# Reading the interface of a minibinder for a DUF4440 protein

The starting design is a helical minibinder of 74 residues, and the calculation finds no reliable placement for it on its target, a DUF4440 domain-containing protein from Flavobacterium. Every structure and outcome here is a computed prediction, untested by experiment.

Target sequence, which may be one domain of the protein: MRYLKFLFLGFFLMLSFNGNCQDKIVQQILDRLKAQQTCWNNGDLEGYLEFYAPLDSVRMIYSGGVVYGKNNIADFFKKYWPKERMGKLTMTDFVVEPLSKKDAFVSAKFSVEAPNGKNSSGQFSGIMRKINGLWYLYIDHSG

Starting design: SYEEAMLELLPQLMFNSDESLAPQRELARKAMPIDDALDSGEISGGDDIEAAPEELREYYEQIQELLRELEAQQ

In silico complex, binder last:
Amino acid sequence: MRYLKFLFLGFFLMLSFNGNCQDKIVQQILDRLKAQQTCWNNGDLEGYLEFYAPLDSVRMIYSGGVVYGKNNIADFFKKYWPKERMGKLTMTDFVVEPLSKKDAFVSAKFSVEAPNGKNSSGQFSGIMRKINGLWYLYIDHSG
Amino acid sequence: SYEEAMLELLPQLMFNSDESLAPQRELARKAMPIDDALDSGEISGGDDIEAAPEELREYYEQIQELLRELEAQQ
Repeated sequence: MRYLKFLFLGFFLMLSFNGNCQDKIVQQILDRLKAQQTCWNNGDLEGYLEFYAPLDSVRMIYSGGVVYGKNNIADFFKKYWPKERMGKLTMTDFVVEPLSKKDAFVSAKFSVEAPNGKNSSGQFSGIMRKINGLWYLYIDHSG
Repeated sequence: SYEEAMLELLPQLMFNSDESLAPQRELARKAMPIDDALDSGEISGGDDIEAAPEELREYYEQIQELLRELEAQQ
């Protein structure tokens, strides 16, 4: 724990020597995640799903398993999270850690206030990947 | 309706880290593949609870009983 924390901190201190580039990357990723949250809160599931990487290897990990592929992820959400059950998504405690020019680790806390009162909450973590100048969810883990 | 209740219940258990729901979540993990097989046509049953596989109905009933017991403890 302390050892891993120091390695993690040291890595970020080295990256902060290029602060303007890293700050811009972090802000771009935060803007993408917040835009995706806005889609959810507007009942725009199709908009929400556009933030998933257009790659066959994109995946969503949840307590029931793993869903691979953007079309399969879309089908999953349309079945289990239709507009009338999406409710209000709140995400807090964002962490964004660039790993390279095109990959970053992300995490946050989430909660969903469902219209039927059956709320959900947990942790989000994942990998964002830059494709054609935009940051996409490549690995999405919620649990 | 059975299908509507399942579609509301299973994802809310699977996207919830509340430890008091852990037994129900494990049952939901077992139920979801059977429900998916029904939807894909790999197994017969349709969306009527009387036509659904007995195993799926038993998981659903157990989930509901555990939820009632948890609510009663409040």

Each design adds substitutions to the working design, the best binder so far, and is compared with it. Substitutions carry forward only where stated.

## Helix 1 and the adjoining loop

What does Q12D do, putting a shorter, acidic side chain in helix 1 where the glutamine has no assignable partner?

Prediction: It is disfavored by the calculation. The binder's placement stays uncertain, so contacts cannot explain the result.

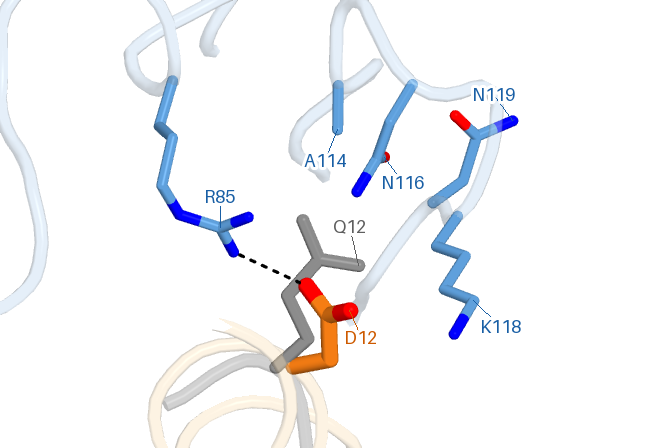
Q12D near target N116 and K118, with the old side chain gray, the new one orange and target residues blue. In every panel, a dashed line is a polar contact in that particular model; the text counts only contacts that most of the models share.

How do M14Q in helix 1 and N16S in the loop fare together, with neither original residue reliably located on the target?

Prediction: The pair underperforms in silico. There is still no dependable pose, and the two effects cannot be separated.

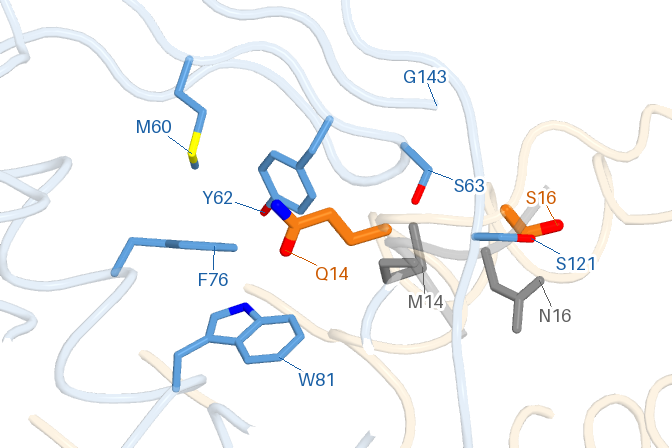
M14Q and N16S with target Y62, S63, W81 and S121.

## The helices and the target surface around K79 and Y80

Binder D35, in helix 2, likewise has no defined contacts. What follows when D35L trades its charge for a hydrophobic side chain?

Prediction: This is a far better predicted binder, and it becomes the working design. A credible pose appears, although L35 only grazes target K79 and Y80. Leucine probably suits the tyrosine ring and the lysine's hydrocarbon stem better than a carboxylate, which is costly to shield from water.

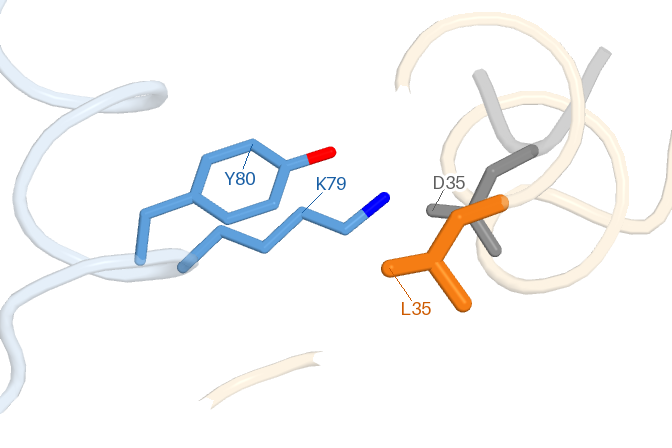
D35L beside target K79 and Y80.

In helix 1, L7 now rests on target K79 and Y80, while binder Q12 hydrogen-bonds to target N116 and lies against K118. What happens with L7V and Q12M together?

Prediction: They are expected to reduce affinity sharply. The pose becomes uncertain again. Valine has less reach and methionine lacks glutamine's hydrogen-bonding amide, so either could be responsible.

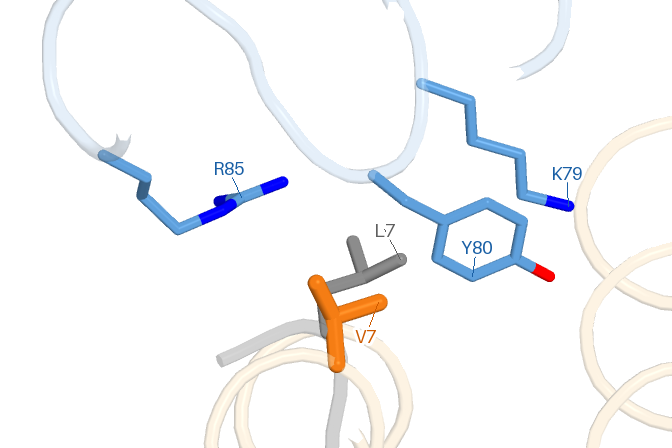
L7V, laid onto the earlier design's pose, with target K79, Y80 and R85.

Binder L10, also in helix 1, makes no consistent contact with the target. Does shortening it with L10V matter?

Prediction: The substitution is expected to help and is kept. V10 packs against target Y80, while binder D36 loses a hydrogen bond to that tyrosine and binder D39 loses contact with target K79. The smaller side chain may let helix 1 settle more comfortably against the ring.

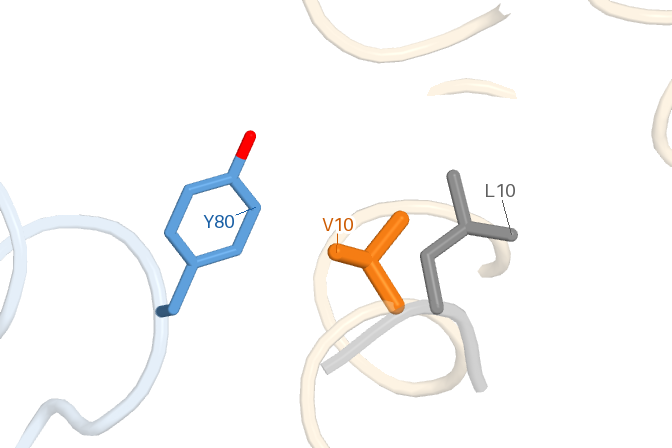
L10V next to target Y80.

Binder L35 now lies against target Y80, and its backbone hydrogen-bonds to target K79. How does the similarly sized but polar side chain of L35Q compare?

Prediction: It is strongly disfavored by the calculation. Q35 only brushes those two residues. Binder D39 gains a salt bridge to target K79 as binder D36 loses its own, and binder E8 and M32 lose their packing on target R85 and Y62, respectively. With aspartate and glutamine both well behind leucine, this position appears to need a nonpolar side chain.

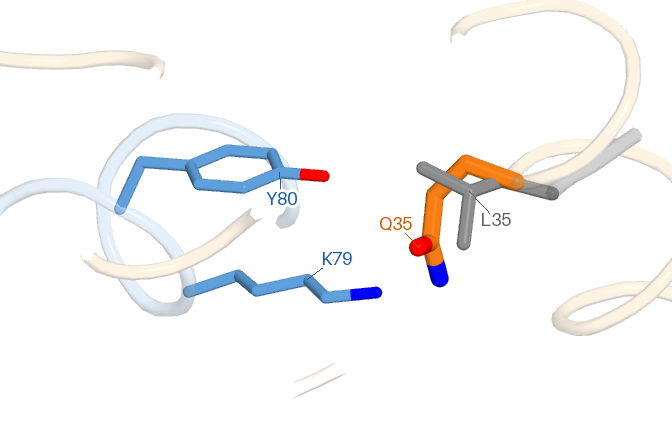
L35Q with target K79 and Y80, the old binder laid onto the new pose.

Its neighbor in helix 2, D36, forms a salt bridge with target K79. What is the effect of removing the charge with D36Q?

Prediction: The design is a poorer predicted binder. Q36 makes only glancing contact with target Y62, and binder D39 takes over the salt bridge. Hydrogen bonds from binder E8, F15 and L35 to the target also disappear, suggesting that the charge pair at position 36 helps align the wider interface.

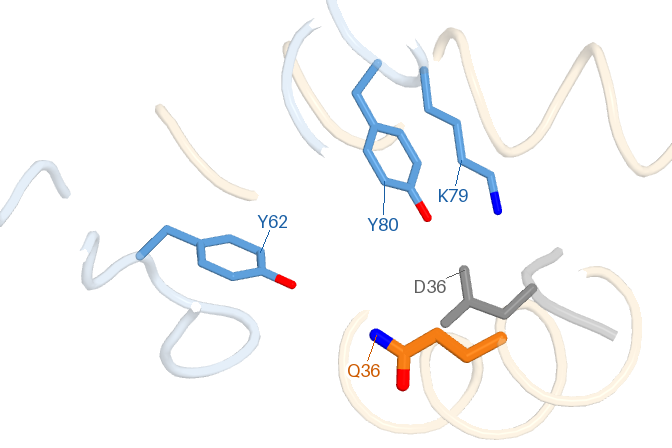
D36Q among target Y62, K79 and Y80.

M32, in binder helix 2, nestles against the rings of target Y62, F76 and Y80. What if M32W adds an aromatic side chain to this cluster?

Prediction: It is expected to hurt considerably. No reliable pose remains. A flexible methionine can plausibly follow the contours of the three rings where a large, rigid indole cannot.

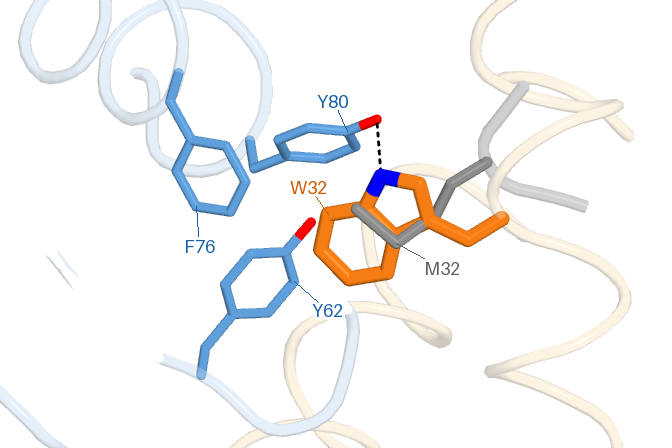
M32W with target Y62, F76 and Y80.

## The rim near target G64

Binder R29 in helix 2 leans on target G64, while binder P53 in helix 3 has no lasting target contact. What comes of combining R29T and P53E?

Prediction: The pair outperforms the working design in silico, and both substitutions carry forward. T29 scarcely reaches target G64, and E53 still has no steady partner. Binder D39 regains contact with target K79, while binder L35 loses its backbone hydrogen bond to that lysine. These contacts do not explain the gain, and neither substitution can be credited alone.

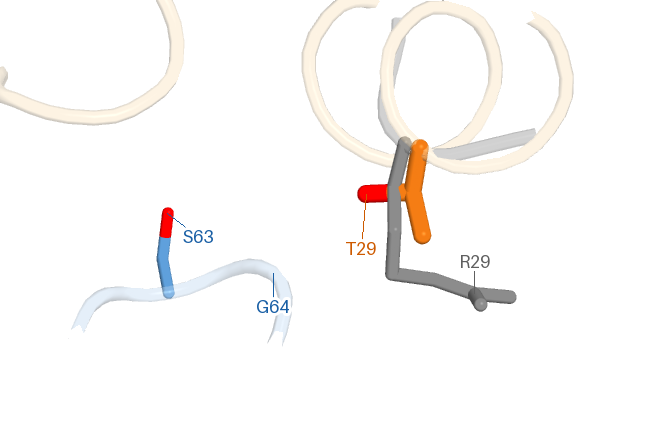
R29T near target S63 and G64.

## The aromatic patch around target W81 and its polar border

P11, in binder helix 1, sits against target Y80 and W81. How does P11F, with its larger hydrophobic surface, fare here?

Prediction: It is a much poorer predicted binder. The calculation can no longer place it with confidence. Proline's compact ring may fit a space too tight for phenylalanine, and its backbone constraint may also matter.

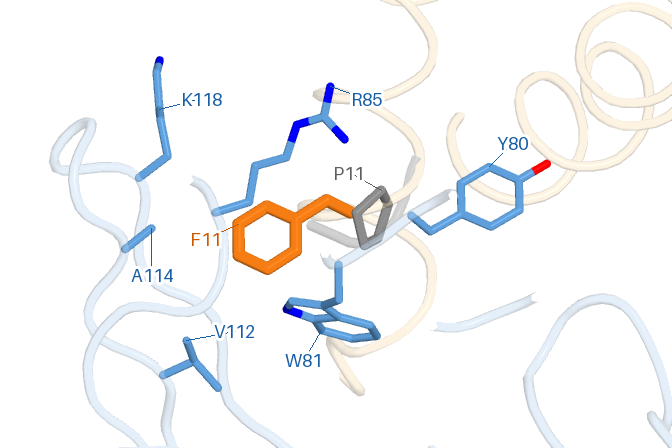
P11F with target Y80, W81, R85 and V112.

The binder's loop residue F15 touches target M60, Y62, F76, W81, F110 and S142, and its backbone hydrogen-bonds to target S120. Binder L7 still rests on target K79 and Y80. What do L7M and F15M do together?

Prediction: They underperform by a wide margin in silico. M7 keeps both partners. M15 retains target W81, F110 and S142 but loses the others, and its backbone bonds to that of target S121 instead. Binder L35 also leaves target Y80. Poorer filling of the aromatic pocket is a likely cause, though L7M may contribute.

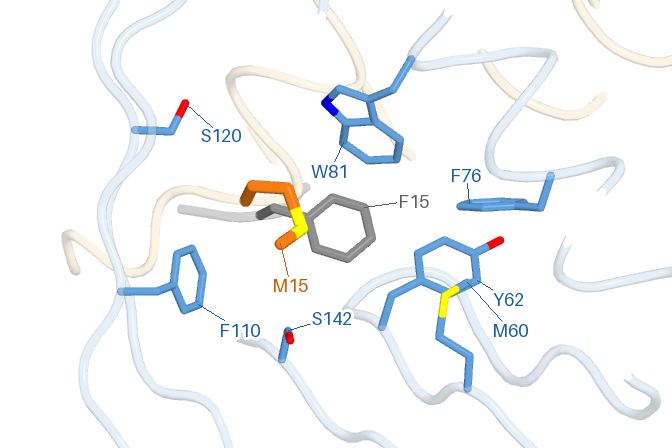
F15M among target M60, Y62, F76, W81 and F110.

E8, in binder helix 1, lies along target R85 and hydrogen-bonds to target N116. What changes when E8D keeps the charge on a side chain one carbon shorter?

Prediction: It is expected to reduce affinity. D8 keeps both contacts, but binder Q12 loses its hydrogen bond to target N116. Glutamate's length may allow both binder residues to reach that asparagine at once.

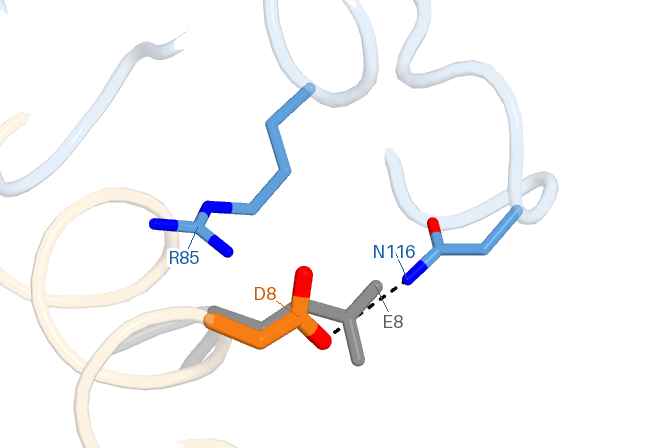
E8D beside target R85 and N116.

Binder M14 packs against target Y62 and S63 and makes a backbone hydrogen bond to the serine, while binder F15 occupies the aromatic pocket. What about two beta-branched replacements, M14T and F15I?

Prediction: The calculation heavily disfavors the pair. T14 keeps only the backbone bond. I15 touches target W81, F110, V112 and S120 but no longer M60, Y62, F76 or S142, and binder Q12 gains a backbone hydrogen bond to target S120. Lost packing at either position could account for the drop.

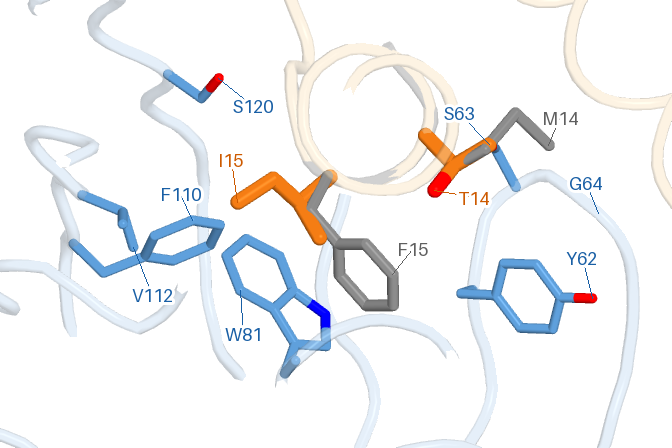
M14T and F15I with target Y62, S63, W81, F110 and V112.

N16, in the binder's loop, contacts target S120. How does a hydrophobic side chain of similar shape, N16L, perform?

Prediction: It is expected to hurt greatly. L16 touches target S120 and S121, and binder M14 gains a backbone-to-backbone bond with target S63. However, binder Q12 loses target N116 and K118, and binder F15 loses target F110. Asparagine may support a loop shape that keeps those neighbors seated.

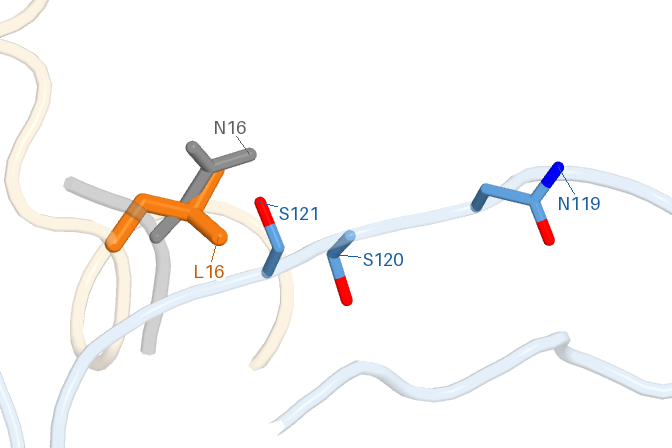
N16L alongside target N119, S120 and S121.

With binder V10 against target Y80 and binder N16 against target S120, what results from V10K and N16S?

Prediction: This is a far poorer predicted binder, with no trustworthy pose. Lysine may bring charge into a snug nonpolar contact, or serine may alter the loop. N16S appears in an earlier disfavored pair too, but neither design isolates it.

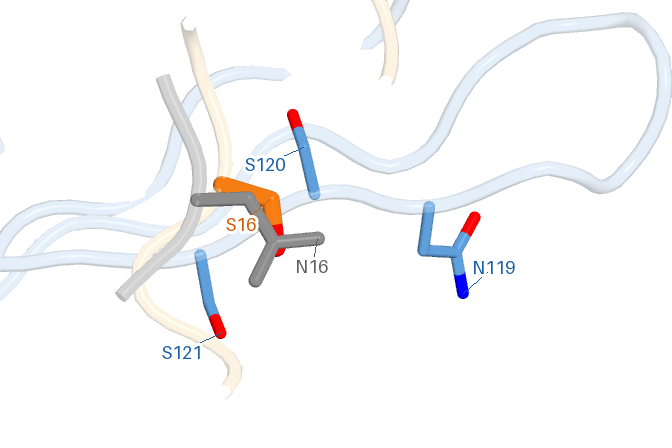
N16S near target N119, S120 and S121.

Binder F15 spans the pocket lined by target M60, Y62, F76, W81, F110 and S142. What does F15E do on its own?

Prediction: A large loss of affinity is expected. E15 touches only target W81, while binder Q12 loses its bond to target N116 and binder M32 parts from target F76. The likely reason is that a carboxylate neither fills this largely hydrophobic pocket nor tolerates burial in it.

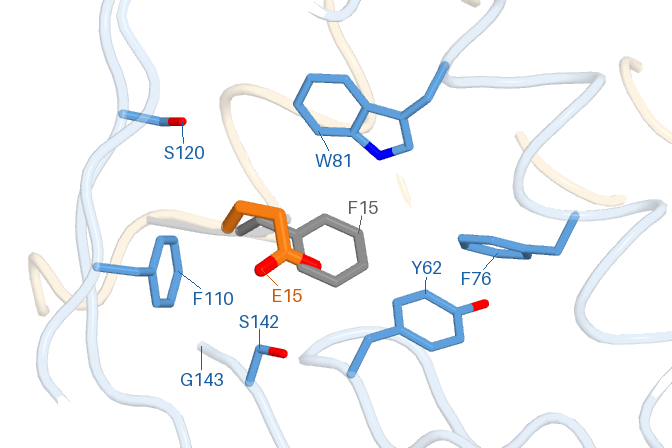
F15E with target Y62, F76, W81 and F110.

Binder E8 engages target R85 and N116, and binder D39 in helix 2 touches target K79. What happens when E8H and D39Y replace both acids with rings?

Prediction: The design underperforms in silico. H8 still meets target R85 but lacks the bond to N116, and Y39 stays against target K79. Losing that bond, or negative charge beside either basic residue, could explain the result.

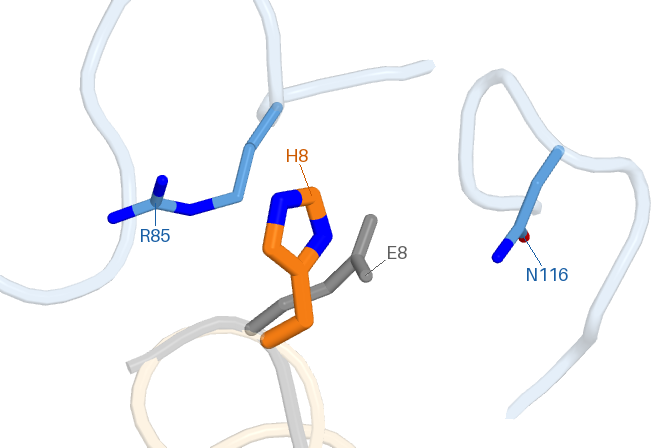
E8H beside target R85 and N116.

## The whole interface

The best design overall carries L10V, R29T, D35L and P53E. It is a far better predicted binder than the starting design, and its interface is modelled with confidence.

Final design: SYEEAMLELVPQLMFNSDESLAPQRELATKAMPILDALDSGEISGGDDIEAAEEELREYYEQIQELLRELEAQQ

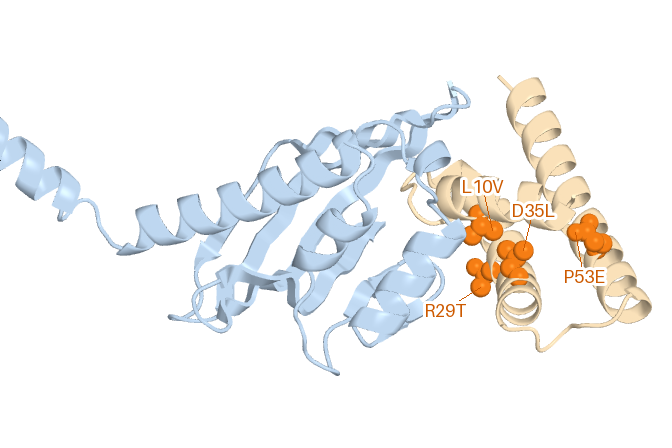
The final complex, with the target pale blue, the binder pale orange and side chains that differ from the start as orange spheres.

The predictions favor a closely fitted hydrophobic center. Binder F15 supplies an aromatic ring for the pocket around target W81, and a flexible M32 lies across target Y62, F76 and Y80. A nonpolar L35 and compact V10 and P11 gather around that same Y80. Binder L7 and M14 extend the packing, although neither is varied alone.

Around this center, the predictions favor well-placed polar groups: an acidic D36 for target K79, the reach of E8 and the amide of Q12 for target N116, and asparagine at binder position 16. Next to it, binder S17 hydrogen-bonds to the backbone of target S121.

They disfavor bulky aromatics at binder positions 11 and 32, an acid at 15, leucine at 16, polar side chains at 35 and loss of the charge at 36. A substitution is best judged across the whole interface, since it can keep or add contacts of its own while its neighbors lose theirs.